# An antibody Fv against the helical face of FliG

An arginine stands out in this site on FliG, a switch protein of the bacterial flagellar motor. It projects from the start of a helix, beside a patch of leucines, within reach of both the heavy chain (HC) and the light chain (LC) of the starting antibody Fv. All structures and effects described here were computed, not measured, with each effect obtained by comparing predicted interfaces.

Target sequence: MFEDIVKLSNIALQRTLKEVDNDVLTMALKGTNEEISNKINANISKRLQELIKENMEYMGPVRVRDVEQAQQKIVNVIRKLEDEGEIEISRGGTDEEFVV

Starting Fv: VH: EVQLVESGGGLVQPGGSLRLSCAASGFTSNFSFVHWVRQAPGKGLEWVASIFLPIGSTYYADSVKGRFTISADTSKNTAYLQMNSLRAEDTAVYYCARELIGYSPDEDAGIDYWGQGTLVTVSS VL: DIQMTQSPSSLSASVGDRVTITCRASQDIGNYLAWYQQKPGKAPKLLIYSASYLESGVPSRFSGSRSGTDFTLTISSLQPEDFATYYCQQLDIDTDIKTFGQGTKVEIK

The predicted pose of the binder on its target:
């Protein structure tokens, strides 16, 4: 689920974002909650944060299904990168035992 | 392969004008800055101007404000530097450079790709 | 306006020497500093970005560090291909100006 992006390590998230087009990321972030936005913004430059914000405004209103499709593309990139060994995911969700 | 090619340099008299071009190839569609950086003979590097793609925000060194204009045509993957009211101190090799915007919080500070430069000589 | 004071302006060193070059920013620029290498007749090449991160393909003998407004480029063991001029550049996002230091020429002793 896209909401689980907040559980990624900073390094894993940064690697994921390199595979995501900026317009896909911009669409995926429209209307998201503060927790997701804060996680993403903590893992990109201030310049990119501002540029994404400007592109969101330039896009104008968008359909919810387009946002969900963009979010799913990001989830698919995360799964692909994990399967390829490009990122290592810490499974801190409800399904996995959490170890410090 | 990522390439930047400058063109449009040459000899011009003081008060004259030149337009430099920077053609890019091999770049992805990610956000970037295009920079112009110059180097006078035997001197250090001097930043001149920048433009952010695709929005087109522009930035200038004080030494060139009001005289130089940076622009871009994203459909041609080309940036331009229009240089007016040229002076002898504008004589330099002009580099086009491209900074791909990083995704890391601290990785936005470095110009990754440089052209080979084009010489502008302002002399009577 | 941010000024970058780079030192020394030149140095002579032998292959195998440890070389240290410094830049001082006139105000706090965070980690928004890059180091470049330039050989005669060639375009600059990015070595270090964001004060301390090694650009891809750059040998590990190059490193960068920051202490406040003081930034250091270190070559741990100088190689023949390292004789060049080195520049720092500030890229602070709170200013629109991208100032270079005046350069440091590293020459063979």
């Amino acid at each position: 689920m896209f909401e689980d992006i907040v559980k990624l390590s900073n390094i894993a998230l940064q690697r994921t974002l390199k595979e995501v087009d900026n317009d896909v990321l911009t669409m995926a972030l429209k209307g998201t909650n503060e927790e997701i936005s804060n996680k993403i913004n903590a893992n990109i430059s201030k310049r990119l944060q501002e540029l994404i914000k400007e592109n969101m405004e330039y896009m104008g209103p968008v359909r919810v299904r387009d946002v969900e499709q963009a979010q799913q593309k990001i989830v698919n990139v995360i799964r692909k990168l994990e399967d390829e060994g490009e990122i290592e995911i810490s499974r801190g969700g409800t399904d996995e035992e959490f170890v410090v | 392969e990522v390439q930047l090619v400058e063109s449009g340099g040459g000899l011009v008299q003081p008060g004259g004008s030149l337009r430099l071009s920077c053609a890019a190839s091999g770049f992805t569609s990610n956000f970037s800055f295009v920079h112009w950086v110059r180097q006078a003979p035997g001197k250090g590097l001097e930043w001149v101007a920048s433009i952010f793609l695709p929005i087109g925000s522009t930035y200038y060194a004080d030494s060139v404000k009001g005289r130089f204009t940076i622009s871009a045509d994203t459909s041609k993957n080309t940036a331009y530097l229009q240089m007016n009211s040229l002076r002898a101190e504008d004589t330099a090799v002009y580099y086009c450079a491209r900074e791909l915007i990083g995704y890391s919080p601290d990785e936005d500070a470095g110009i990754d790709y440089w052209g080979q430069g084009t010489l502008v000589t302002v002399s009577s | 306006d941010i000024q970058m004071t780079q030192s020394p302006s030149s140095l002579s060193a032998s292959v195998g020497d440890r070389v240290t070059i410094t830049c001082r920013a006139s105000q706090d620029i965070g980690n928004y500093l890059a180091w470049y290498q330039q050989k005669p007749g060639k375009a600059p090449k990015l070595l270090i970005y964001s004060a301390s991160y090694l650009e891809s393909g750059v040998p590990s003998r190059f490193s960068g560090s920051r202490s406040g407004t003081d930034f250091t480029l270190t070559i741990s063991s100088l190689q023949p291909e390292d004789f060049a001029t080195y520049y720092c550049q500030q890229l602070d996002i709170d200013t629109d100006i991208k100032t270079f230091g005046q350069g440091t020429k590293v020459e063979i002793k």

Residues are numbered sequentially along each chain, not by an antibody convention. Binder residues carry HC or LC, and unprefixed residues belong to FliG. Each trial was compared with the reference, the best design up to that point.

## The leucine patch and the flanks of R47

Trial 1 combined HC F31H with LC Y32G. HC F31, in CDR-H1, lay against N22, L48, L51 and N55, while LC Y32 only grazed K46. The pair was predicted to be damaging. No reliable pose emerged, so new contacts could not be assigned. Histidine may have been too polar for the leucines, although removing the LC ring could also have mattered.

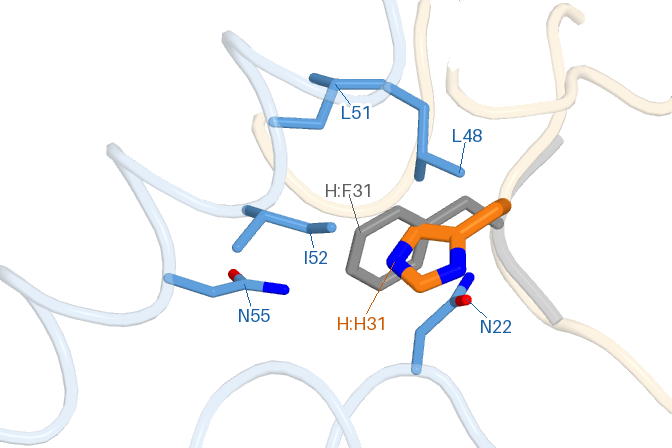
HC F31H beside N22, L48, L51, I52 and N55, with the old side chain in gray, the new one in orange and target residues in blue. Only one of the repeated predictions is pictured each time, with dashes for its possible hydrogen bonds; the text goes by what most predictions agree on, which may be fewer bonds.

In trial 2, HC F33I/LC I93L altered two side chains that rested on R47. The variant ranked lower, and its placement was uncertain. Both replacements remained hydrophobic, which suggested that shape mattered beside the arginine.

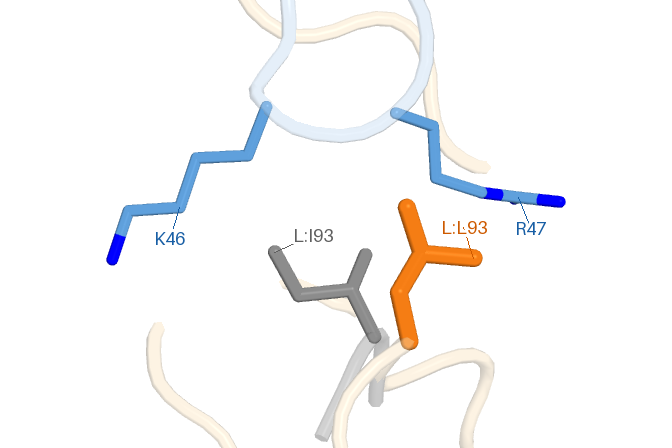
LC I93L near K46 and R47.

Trial 3, HC F31I/LC I93D, exchanged the ring on the leucine patch for a branched chain and put an acid in place of the isoleucine touching R47. This was computed to be unfavorable, again without a dependable pose. Whatever attraction the aspartate offered, it apparently could not offset the changes in packing.

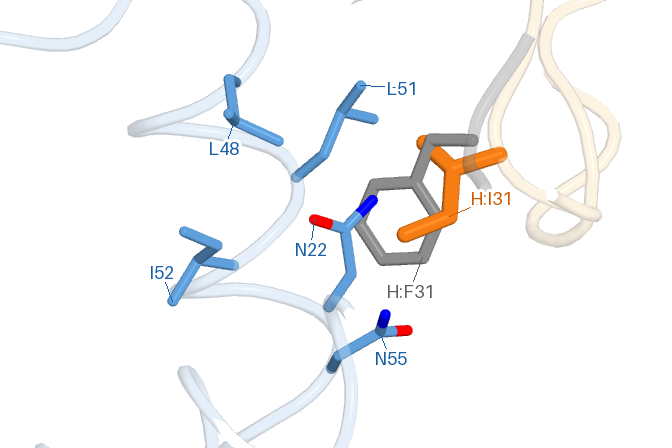
HC F31I facing N22, L48, L51, I52 and N55.

HC F31I returned in trial 4 with HC S104A, at a CDR-H3 serine whose backbone hydrogen-bonded to that of S45. The design ranked lower and could not be placed with confidence. Since alanine can make the same backbone bond, the lost phenylalanine was the likelier cause, though it was never replaced alone.

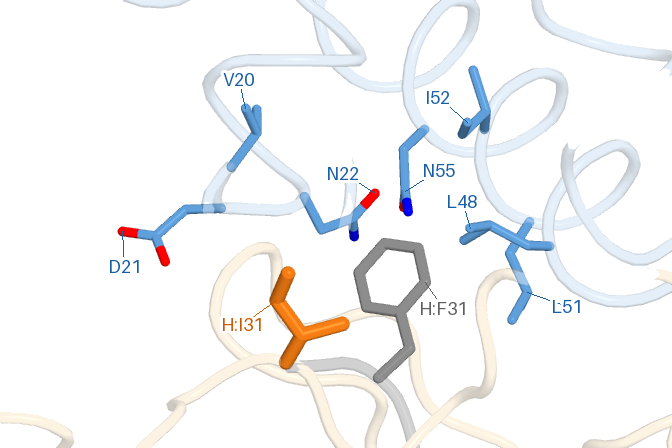
HC F31I among V20, D21, N22, L48, L51, I52 and N55.

## CDR-H2 and CDR-H3 along the helix

Trial 5 introduced HC I55T/G102S. HC I55, in CDR-H2, packed against E54, and HC G102 brushed S45 and L48. The combination was predicted to be strongly advantageous and became the reference. HC T55 hydrogen-bonded to E54 and packed against both it and Y58, while HC S102 touched N22 and L48 only lightly. HC S57 and HC F52 also engaged E54, and the HC I101 backbone bonded to N22, although CDR-H3 gave up some packing on N22, N43 and L48. A hydroxyl plausibly suited the glutamate better than pure hydrocarbon, but the serine may have contributed by reshaping its loop.

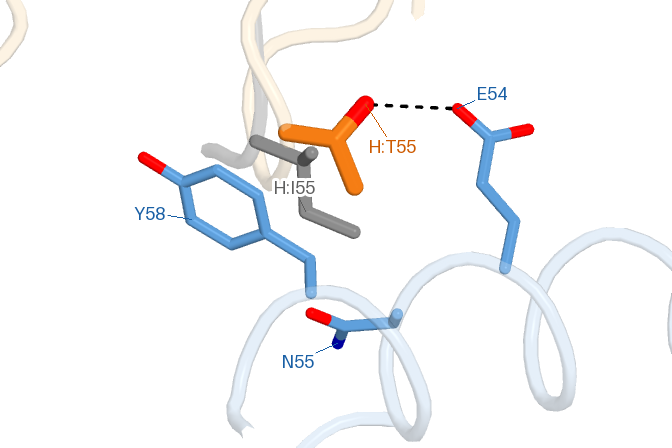
HC I55T beside E54, N55 and Y58.

In trial 6, HC F52L/E99D changed the ring lying on L51 and E54 and shortened the acid that formed a salt bridge with R47. It ranked far lower, leaving no trustworthy pose. Reduced cover of L51 or a shorter reach toward the arginine could each have been responsible.

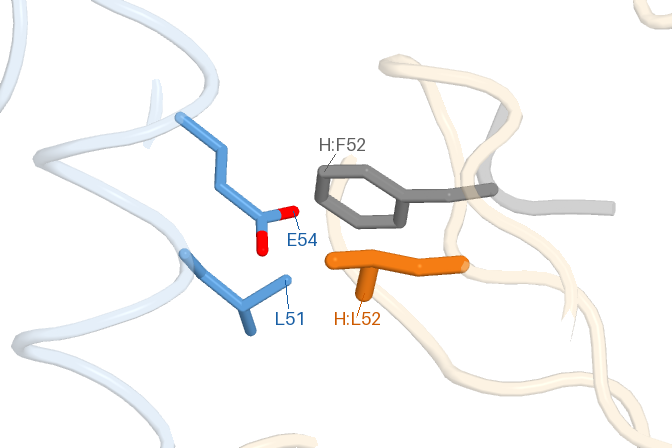
HC F52L next to L51 and E54.

Trial 7 tested HC P105I/D108N. The proline skimmed Q14, N43, I44 and S45, while the aspartate hydrogen-bonded to S45 and, through its backbone, to R47. The outcome was computed to be highly unfavorable, with no settled pose. Proline restricts backbone motion, so its removal may have loosened CDR-H3, although the lost charge could not be excluded as a cause.

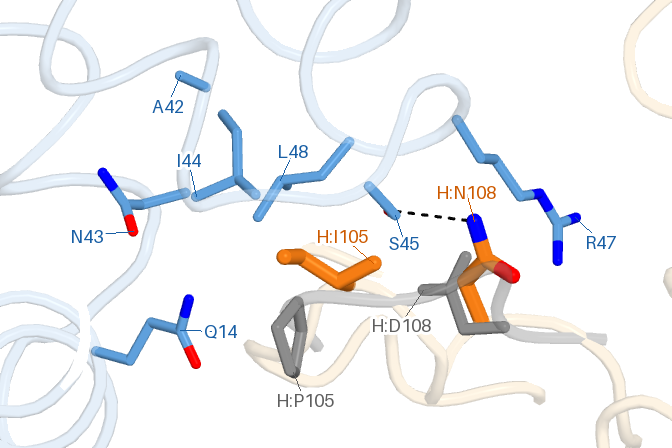
HC P105I/D108N with Q14, A42, N43, I44, S45, R47 and L48.

## The light chain and the CDR-H3 loop

Trial 8, LC E55Q/D96E, involved two acids without persistent target contacts. The variant ranked higher, and both replacements were carried forward. LC E96, in CDR-L3, now formed a salt bridge with R47, whereas LC Q55 stayed clear of the target. HC P54 gained packing on N55, and LC K98 came near the like-charged R47. Glutamate's extra methylene probably supplied the reach for the bridge, though its effect was not isolated.

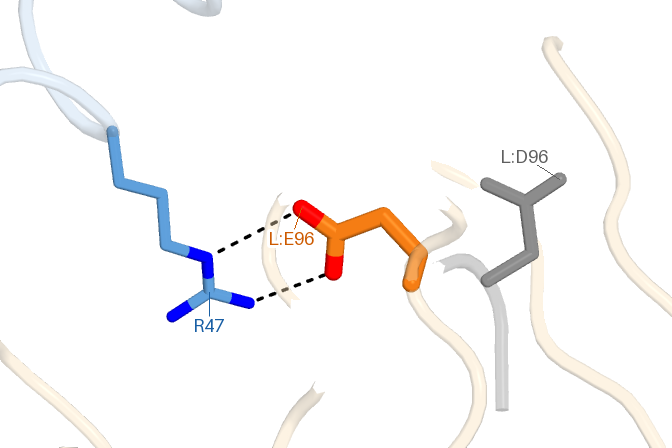
LC D96E and R47.

Trial 9 paired HC D106W, at a residue whose backbone bonded to S45, with LC I93N, at the isoleucine against R47. The prediction was severely damaging. The tryptophan scarcely met S45, and although the asparagine still packed on R47, the arginine lost its LC E96 bridge and its contact with LC L91. LC K98 moved away from it, while LC D94 approached the like-charged E50. A disturbed CDR-L3 seemed a reasonable explanation.

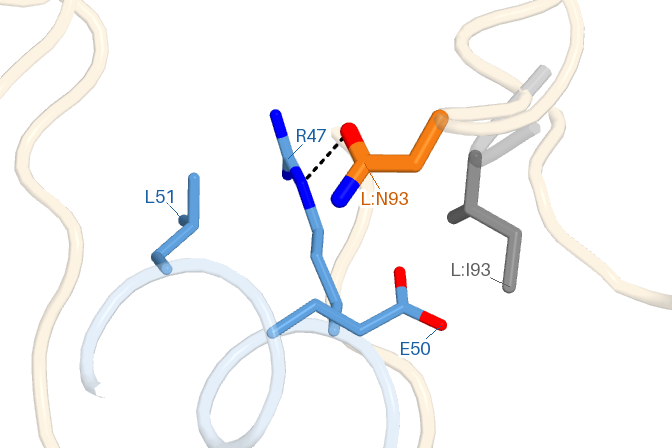
LC I93N near R47, E50 and L51.

In trial 10, HC F52S/P105I removed the ring on L51 and E54 together with the proline that lightly touched Q14, N43, I44 and S45. This design ranked far below the reference and had no credible pose. Serine could hardly cover a leucine as phenylalanine did, but both positions had figured in earlier setbacks, so the blame could not be divided.

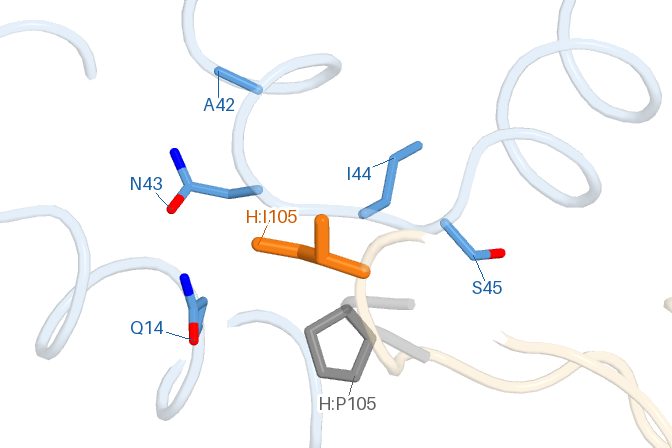
HC P105I with Q14, A42, N43, I44 and S45.

## The tip of CDR-H3

Trial 11 made HC E99Y/Y103H. The glutamate bridged to R47, and the tyrosine packed on Q14, L17, K18 and I44 while bonding to the N43 backbone. The pair was computed to be very unfavorable. HC Y99 merely packed against R47. HC H103 found hydrogen bonds to N22 and the backbones of L17 and V20, with packing on L17, N22 and L48, but backbone bonds from HC I101 and HC D106 disappeared. Because the histidine remained well engaged, the missing salt bridge was the more plausible cause.

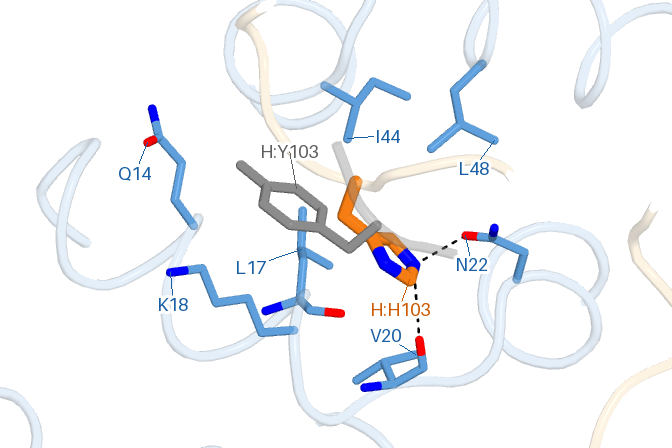
HC Y103H among Q14, L17, K18, V20, N22, I44 and L48.

Trial 12, HC Y103S/S104I, changed the same tyrosine and the neighboring serine, which shared a backbone bond with S45. It was predicted to be tolerated, with no clear change, and was not retained. HC S103 bonded to the L17 backbone and HC I104 packed on K18. HC I101 gained contact with L48, and HC P105 with N43 and I44, perhaps balancing the missing ring and the packing lost on E54 and N55.

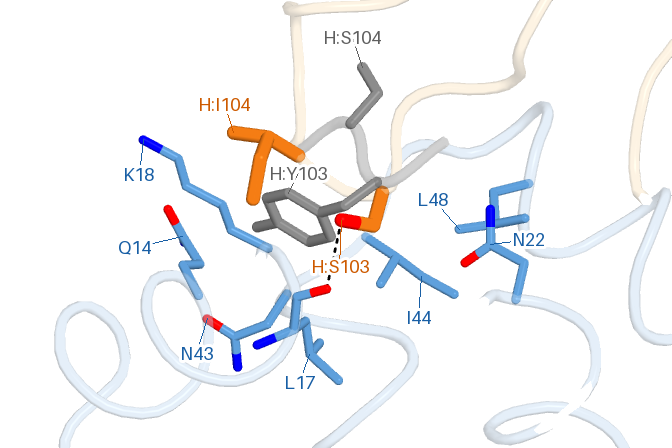
HC Y103S/S104I with Q14, L17, K18, N22, N43, I44 and L48.

Trial 13 joined HC Y103S, again removing the ring from Q14, L17, K18 and I44, to HC Y59L, at a tyrosine that just reached E54. The result was computed to be favorable, and this design became the reference. HC L59 made no lasting contact, while HC S103 packed on L17 and bonded to its backbone. HC I101 again settled on L48, and HC P105 on N43 and I44, as backbone bonds to S45 and R47 were lost. The smaller side chain may have let the loop sit closer, but contacts alone did not explain the advantage over trial 12.

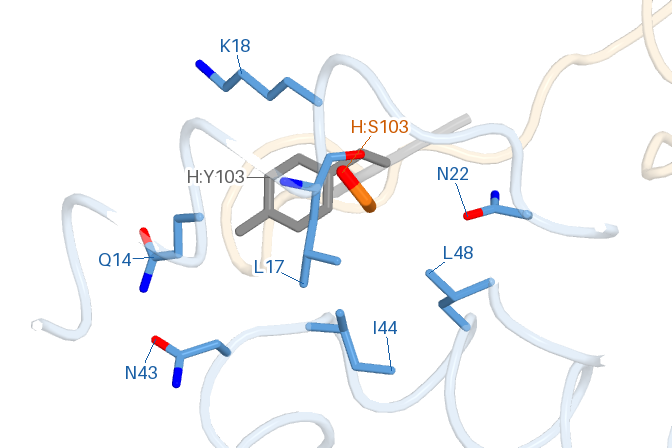
HC Y103S with Q14, L17, K18, N22, N43, I44 and L48.

## The surroundings of R47 and K18

In trial 14, HC E99D/A109G shortened the acid bridging to R47 and trimmed an alanine that grazed it. The variant ranked lower. Both the bridge and the glancing contact survived, leaving no obvious explanation. Poorer bridge geometry or added flexibility from glycine were possibilities.

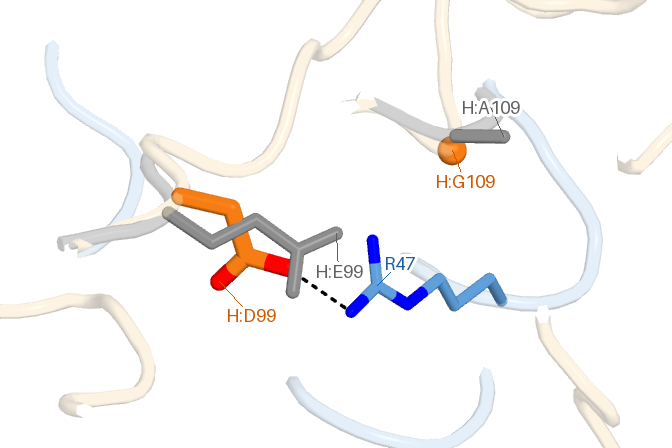
HC E99D/A109G around R47.

Trial 15 combined HC D108Y with LC S52D. HC D108 bonded to S45 and packed on R47, whereas LC S52 had no stable contact. The pair ranked about level with the reference, which was kept. HC Y108 made only marginal contact with R47, and LC D52 stayed off the target. LC I93 gained packing on R47 as HC S103 lost its packing on L17. The aspartate's contacts thus appeared dispensable in this setting.

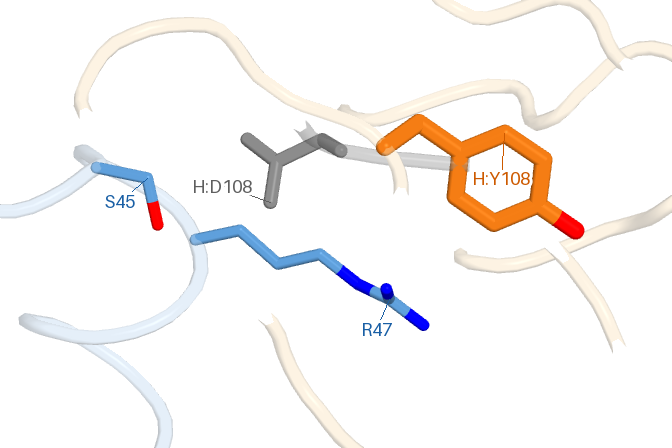
HC D108Y near S45 and R47.

Trial 16 tested HC S104I/LC I93E, where the serine lightly touched K18 and S45 and the isoleucine brushed R47. These replacements were predicted to be damaging. HC I104 packed on K18, and LC E93 packed on R47 without forming a salt bridge. CDR-H3 gained backbone bonds to S45 and R47 but lost packing on Q14 and L17, and LC L91 left R47. The new acid may have paid for partial burial without gaining an ionic partner.

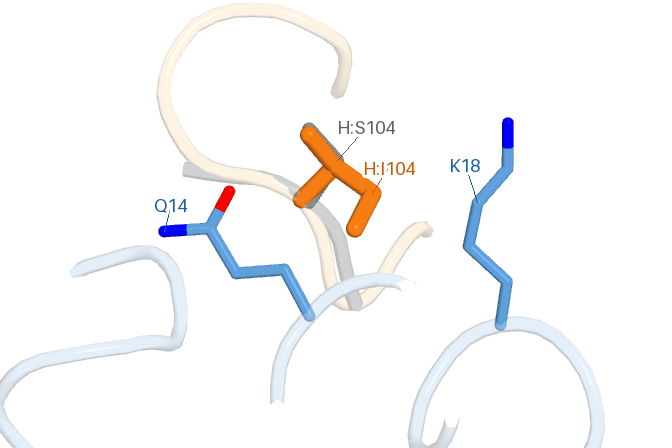
HC S104I beside Q14 and K18.

## What the site asked of a binder

The best design was that of trial 13, carrying HC I55T/Y59L/G102S/Y103S and LC E55Q/D96E. It ranked far higher than the starting Fv, with a confidently predicted interface.

Final Fv: VH: EVQLVESGGGLVQPGGSLRLSCAASGFTSNFSFVHWVRQAPGKGLEWVASIFLPTGSTLYADSVKGRFTISADTSKNTAYLQMNSLRAEDTAVYYCARELISSSPDEDAGIDYWGQGTLVTVSS VL: DIQMTQSPSSLSASVGDRVTITCRASQDIGNYLAWYQQKPGKAPKLLIYSASYLQSGVPSRFSGSRSGTDFTLTISSLQPEDFATYYCQQLDIDTEIKTFGQGTKVEIK

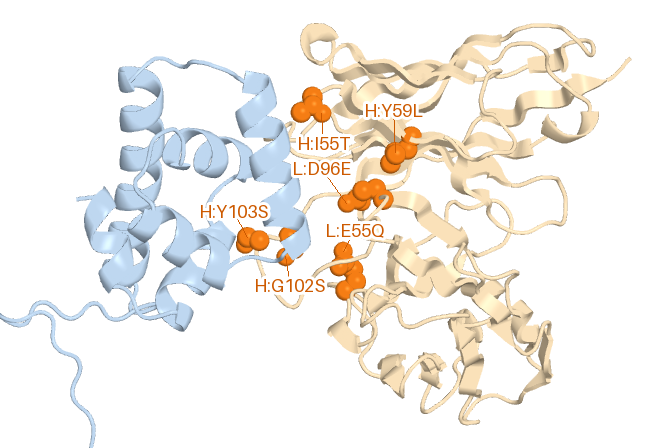
The final complex, with FliG in pale blue, the binder in pale orange and side chains that differ from the start as orange spheres.

The predictions favored glutamates at HC 99 and LC 96 to reach R47, and hydrophobic cover for L48 and L51 from HC F31, HC F33, HC F52 and HC I101. They also favored hydroxyls toward E54, supplied by HC T55 and HC S57. In CDR-H3, a small serine at HC 103 sufficed against L17, with HC P105 lying on Q14, N43 and I44 and HC E107 pairing with K18.

The designs that ranked lower argued against replacing the interface phenylalanines, HC P105 or LC I93, and against shortening or neutralizing HC E99. An additional acid near R47 was not automatically helpful. Because every trial changed two residues together, these preferences were inferred from combinations rather than established position by position.